Researcher: The target is an MmcB family DNA repair protein from Pseudomonadota: MTAMPLSRPDITALLARGVTRMLSEHGLAPILEVPLANGRRADVMAITASGEIWIVETKSCEADYSCDAKWPEYVEFCDRFFFGVTEEFPRELIPEDAGLIVADGFGGAILRESPLRPLVGARRKAVTLLFARLAALRLTQL

The starting binder is a nanobody, numbered sequentially along its chain: QVQLQESGGGLVQAGGSLRLSCAASGSISSIKRGGWYRQAPGKQREFVAISMRKTTSYAGSVKGRFTISRDNAKNTVYLQMNSLEPEDTAVYYCNVGIDYERYWGQGTQVTVSA

Predicted structure:
Amino acid sequence: MTAMPLSRPDITALLARGVTRMLSEHGLAPILEVPLANGRRADVMAITASGEIWIVETKSCEADYSCDAKWPEYVEFCDRFFFGVTEEFPRELIPEDAGLIVADGFGGAILRESPLRPLVGARRKAVTLLFARLAALRLTQL
Amino acid sequence: QVQLQESGGGLVQAGGSLRLSCAASGSISSIKRGGWYRQAPGKQREFVAISMRKTTSYAGSVKGRFTISRDNAKNTVYLQMNSLEPEDTAVYYCNVGIDYERYWGQGTQVTVSA
Repeated sequence: MTAMPLSRPDITALLARGVTRMLSEHGLAPILEVPLANGRRADVMAITASGEIWIVETKSCEADYSCDAKWPEYVEFCDRFFFGVTEEFPRELIPEDAGLIVADGFGGAILRESPLRPLVGARRKAVTLLFARLAALRLTQL
Repeated sequence: QVQLQESGGGLVQAGGSLRLSCAASGSISSIKRGGWYRQAPGKQREFVAISMRKTTSYAGSVKGRFTISRDNAKNTVYLQMNSLEPEDTAVYYCNVGIDYERYWGQGTQVTVSA
């Protein structure tokens, strides 16, 4: 067995790390890889101090210039939706009605704010509970 | 060991300007990312500005008034703050990225009087 010698340069992992760092610096609490009720998995989900839910889906430009046409399926589970991309990613591929975050392994920046699409009460309760339970279970698996 | 030295804070009247500096020492590698954050008493630390390799971005509350810049030869990040308002009063922290690590400064006080 050979160890992966440069796991830190993995662009996908560095992008996720930069997004979570940026979200934390903006006062949100992020978690990674959140399974959603519709069968999709959010790359990053975060909650603000006031309970606003954000989803960030990361896109690398190394081999893929297309944007996932299924991104509206994530919008049902968040108040704001962003794509998170590297600085090299062709930004014109990102839908204009989604938020845009640029990130690297050190952090990131919001280049375009997401429109606010408030979660309705029942869905907000369900997503908030999902977030809290997932975070708690992952924390106690030490 | 990387050390950060922040300077340039102080007391200024509303409408005035200050320039903050954050110099990194103890590393051969240059700064890859510079950032500024601030924390007012009783509030959470908030984002102010970031300079990445290709990208610069600002919090909405400071856009048009503050400018972040870097001088890689001096391993220093700057924040030029113009048109200061009392609401800008806070401790300002620099944050830099070097060699895949992040480093925080100790903070410098900026006080804007009416």

How does it sit?

Modeller: All structures and outcomes here are model predictions, plausible but unverified by measurement. The binder's CDR2 lies against the target's V102–D104 strand and the loop carrying E87 and E88. CDR1 rests on target F106, while CDR3 and the framework meet the helical residues L14, R21, E25 and H26.

Researcher: Would Y100→L in CDR3 be expected to raise or lower binding?

Modeller: Neither, most likely. Tyrosine packs against target L14, whereas leucine settles on F106, perhaps trading one hydrophobic contact for another. The start remains the working design.

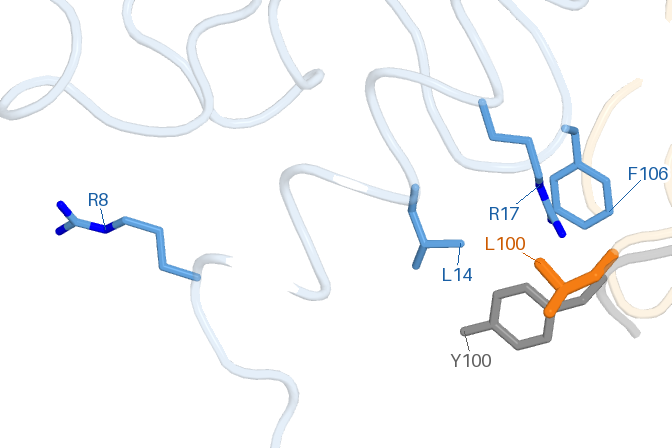
Y100→L, old side chain gray and new orange, with target L14, R17 and F106 in blue. These views use one predicted model apiece and draw its polar contacts as dashes; only those that persist from model to model count as bonds in the text.

Researcher: Is the variant with T55→A in CDR2 and Y100→K a weaker or stronger partner?

Modeller: Weaker, the model suggests. Alanine touches target V102 and L111 but lacks threonine's hydrogen bonds to E87 and R91. Lysine moves from target L14 to F106, which binder K32 leaves. The lost bonds are a plausible cause, though neither mutation is isolated.

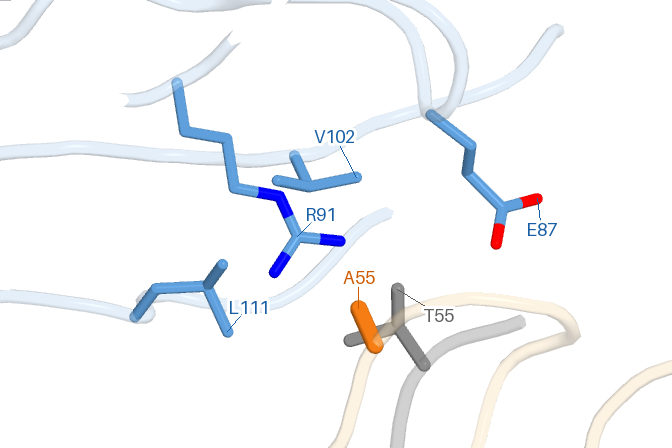
T55→A with target E87, R91, V102 and L111.

Researcher: What happens with R33→Y in CDR1 and R53→F in CDR2?

Modeller: Predicted binding is roughly unchanged. Salt bridges to target E25 and E88 disappear. Tyrosine still packs on F106 and G107, and phenylalanine only grazes E87. Neither bridge seems essential.

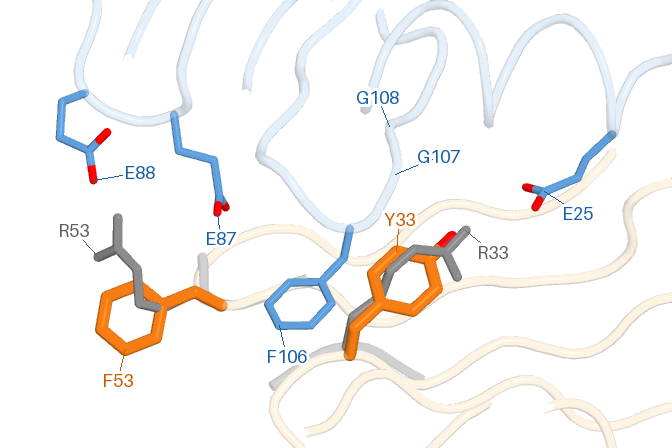
R33→Y and R53→F with target E25, E87, E88, F106 and G107.

Researcher: Where do K32→R in CDR1 and M52→F in CDR2 land relative to the working design?

Modeller: Far below it in the prediction, with no reliable pose. Lysine normally lies on target F106, and methionine fits against E87, V102–D104 and G108. A rigid ring may not suit that space, but either mutation could be responsible.

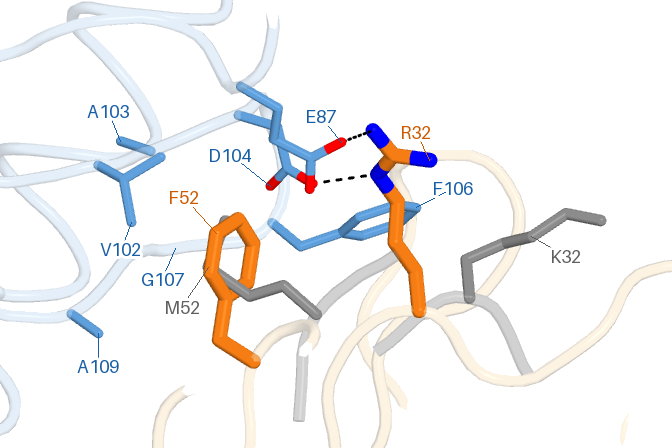
K32→R and M52→F with target E87, V102, A103, D104 and F106.

Researcher: Would you keep or drop R33→T with S57→F in CDR2?

Modeller: Either way, expected binding hardly shifts, so the working design stands. Threonine gives up the bridge to target E25 and hydrogen-bonds to D104. Where serine only brushes the target, phenylalanine packs on E87, R91, V102 and L111. Binder R53 loses its bridge to E88 and the framework contacts rearrange, so gains may offset losses.

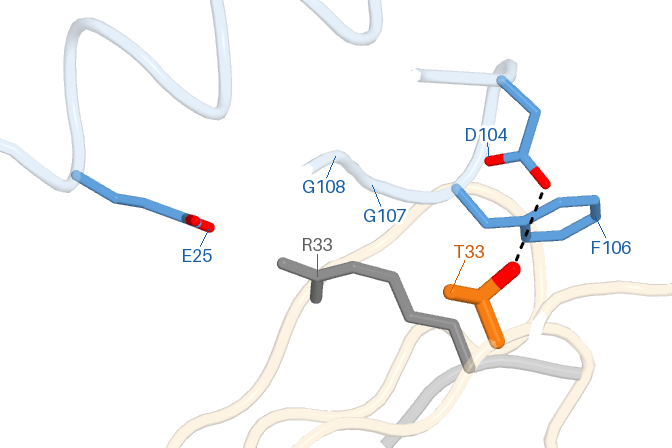
R33→T with target E25, D104 and F106.

Researcher: Rate R53→S with Y100→M: helps, hurts or neutral?

Modeller: Neutral, as computed. Serine replaces the bridge to target E88 with a backbone hydrogen bond to E87. Methionine leaves L14 and just skims R17 and F106. Both original side chains look dispensable.

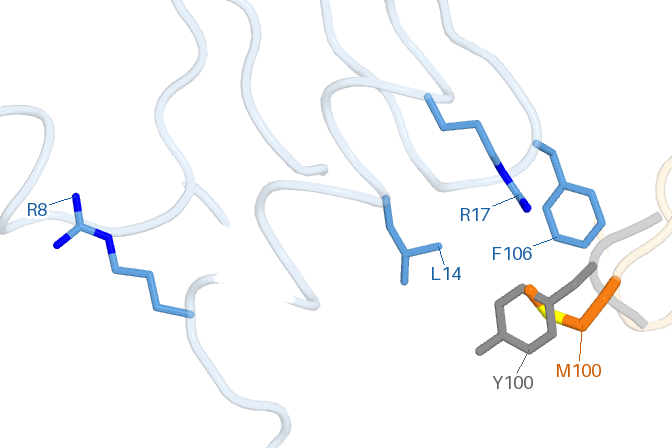
Y100→M with target L14, R17 and F106.

Researcher: Should T56→I in CDR2 with N95→Y in CDR3 raise or lower binding?

Modeller: Raise it, according to the model, and this becomes the working design. Position 56 has no lasting target contact before or after, and 95 only grazes target E25 either way. Binder R53 gains a backbone hydrogen bond to E87, but the mutated residues' own contacts don't explain the gain.

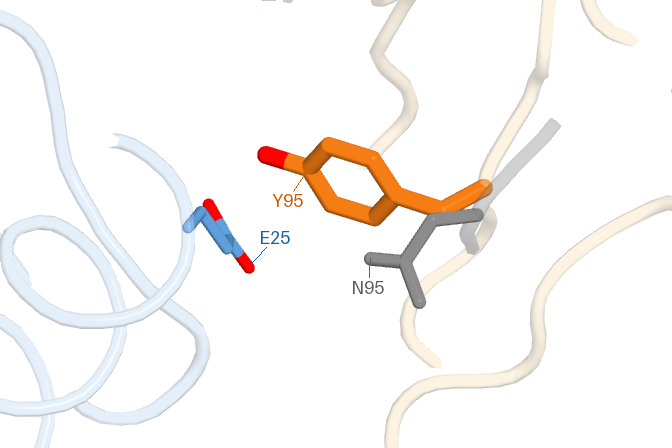
N95→Y with target E25.

Researcher: Does E101→P in CDR3 make a weaker or stronger partner?

Modeller: Much weaker, it is predicted. Glutamate makes only glancing contact with target R21 and F106, and proline makes no consistent contact. Binder Y100 packs on R17 but loses its backbone hydrogen bond there, and I50 leaves G108. Proline's restricted backbone may distort the loop.

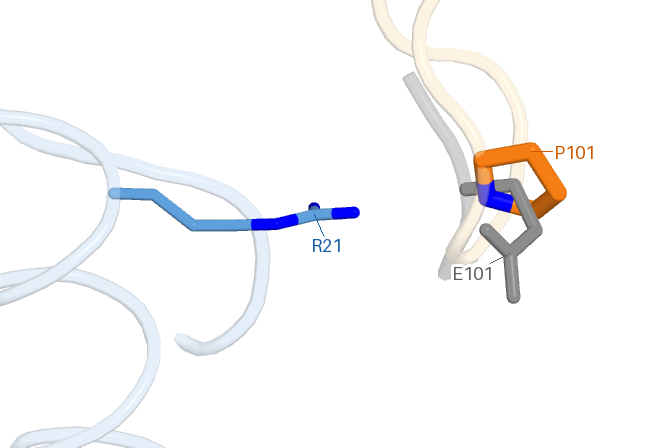
E101→P with target R21.

Researcher: What happens if we go with G97→Y, also in CDR3?

Modeller: Modelled binding gets far weaker. Glycine scarcely meets target F106, while tyrosine packs on it and hydrogen-bonds to its backbone. But binder R102 loses F106, I50 loses G108, and Y100 loses its bond to R17. The ring probably wins its contacts by displacing neighbours.

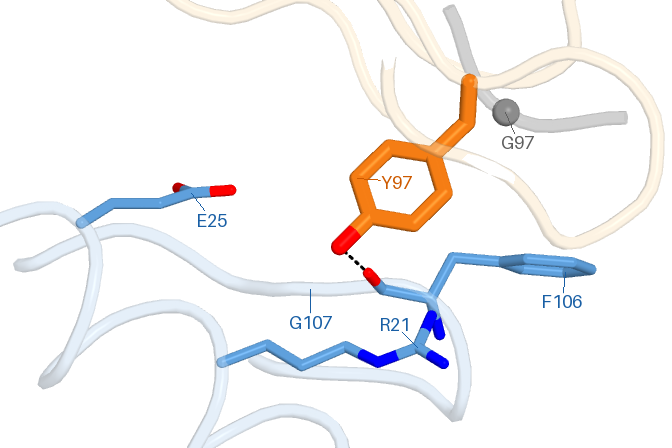
G97→Y with target R21, E25, F106 and G107.

Researcher: Where does M52→R with R102→N in CDR3 land?

Modeller: Far below the working design, with no dependable pose predicted. Position 52 puts a charge where methionine packs against the target strand. Asparagine is too short and neutral to replace arginine's salt bridge to target E25. Either could be costly.

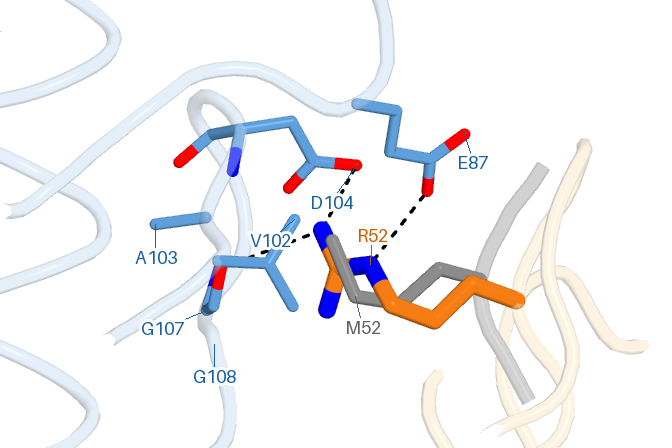
M52→R with target E87, V102, A103 and D104.

Researcher: Keep or drop S57→W?

Modeller: Keep it; predicted binding improves, making this the working design. Serine hardly reaches the target's A109–L111 strand. Tryptophan packs on A109 and L111 and hydrogen-bonds to the I110 backbone, which suits a broad ring carrying an NH donor. In the binder framework, R45 gains a salt bridge to E25, and F47 moves from H26 to A109.

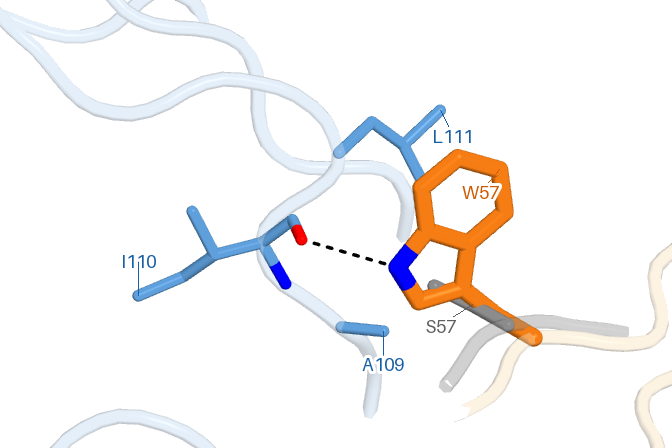
S57→W with target A109, I110 and L111.

Researcher: Rate R102→Y: helps, hurts or neutral?

Modeller: It hurts badly in the model, which finds no convincing pose. Despite lying near the like-charged target R21, arginine packs on it and F106, bridges to E25 and hydrogen-bonds to the F106 backbone. Tyrosine, like asparagine, lacks the charge that probably anchors this position.

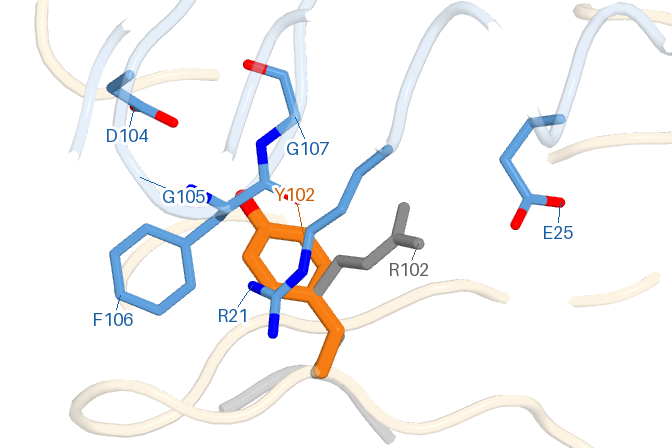
R102→Y, laid onto the earlier design's pose, with target R21, E25 and F106.

Researcher: Would K32→R alone be expected to raise or lower binding?

Modeller: Lower it sharply, most likely. Both residues pack on target F106, but the pose shifts. Binder R33, which in the working design bridges to D104, loses both D104 and F106. Arginine's wider tip may fit poorly despite the conserved charge. This mutation could also account for the earlier result with M52→F.

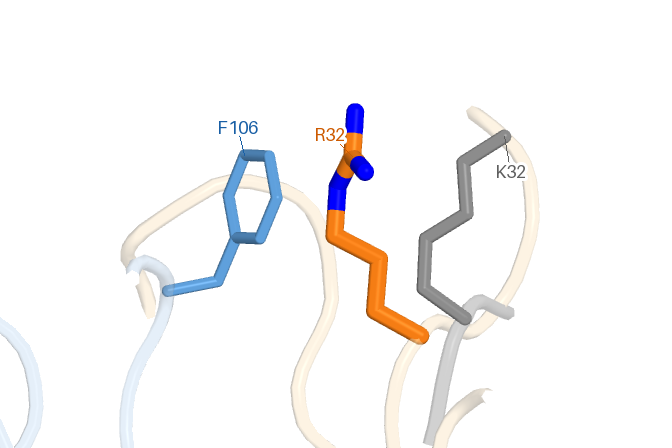
K32→R with target F106, the old binder laid onto the new pose.

Researcher: Is the R33→H variant a weaker or stronger partner?

Modeller: Stronger, by prediction, and it becomes the working design. Histidine turns the salt bridge with target D104 into a hydrogen bond, keeps packing on D104 and F106, and adds G107, although binder R102 stops packing on F106. A compact polar ring may fit this turn better.

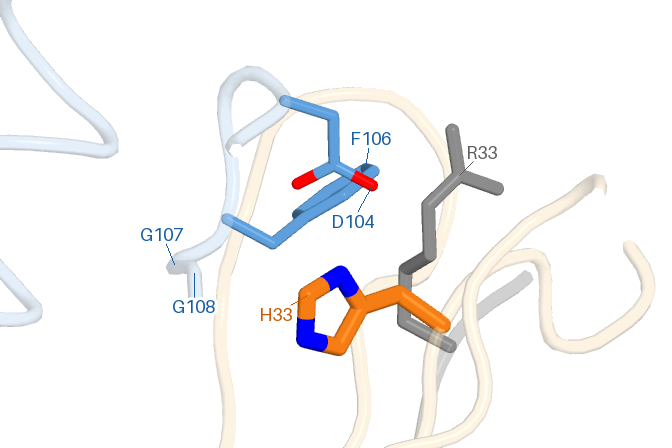
R33→H with target D104, F106 and G107.

Researcher: What happens with Y100→F?

Modeller: Expected binding stays about level, so tyrosine remains. Phenylalanine loses the packing on target L14 but retains the hydrogen bond to R17, which runs through the backbone and needs no hydroxyl.

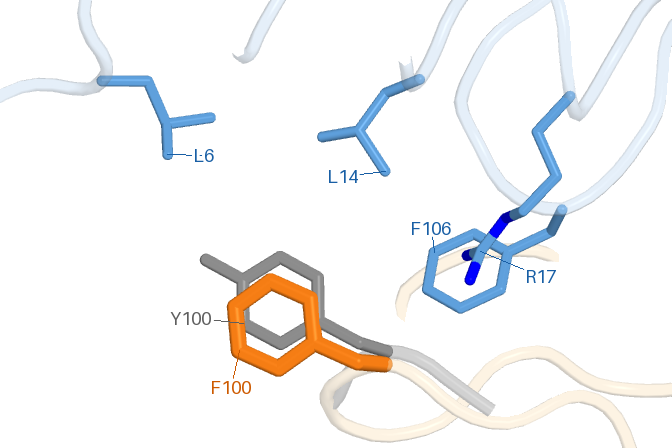
Y100→F with target L14, R17 and F106.

Researcher: Which design comes out best?

Modeller: The one carrying R33→H, T56→I, S57→W and N95→Y, predicted to bind far better than the start, with a confidently modelled interface: QVQLQESGGGLVQAGGSLRLSCAASGSISSIKHGGWYRQAPGKQREFVAISMRKTIWYAGSVKGRFTISRDNAKNTVYLQMNSLEPEDTAVYYCYVGIDYERYWGQGTQVTVSA

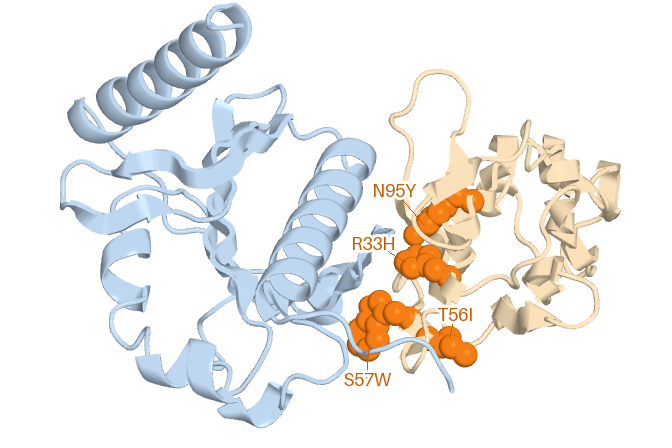
The final complex, target pale blue and binder pale orange, with side chains that differ from the start as orange spheres.

Researcher: What does this target want from a binder?

Modeller: The predictions favor tryptophan at binder 57 against the target's A109–L111 strand, histidine at 33 beside D104 and F106, lysine at 32 on F106, and arginine at 102 reaching E25. They also support keeping flexible, nonpolar M52 on the V102–D104 strand and hydrogen-bonding T55 at E87 and R91, though both are only changed in pairs. I56 and Y95 help as a pair for unclear reasons, while 53 and 100 tolerate several side chains.

They argue against arginine at 32, losing the charge at 102, a bulky ring at 97 and proline at 101. Even a residue with little target contact may be holding its neighbours in place.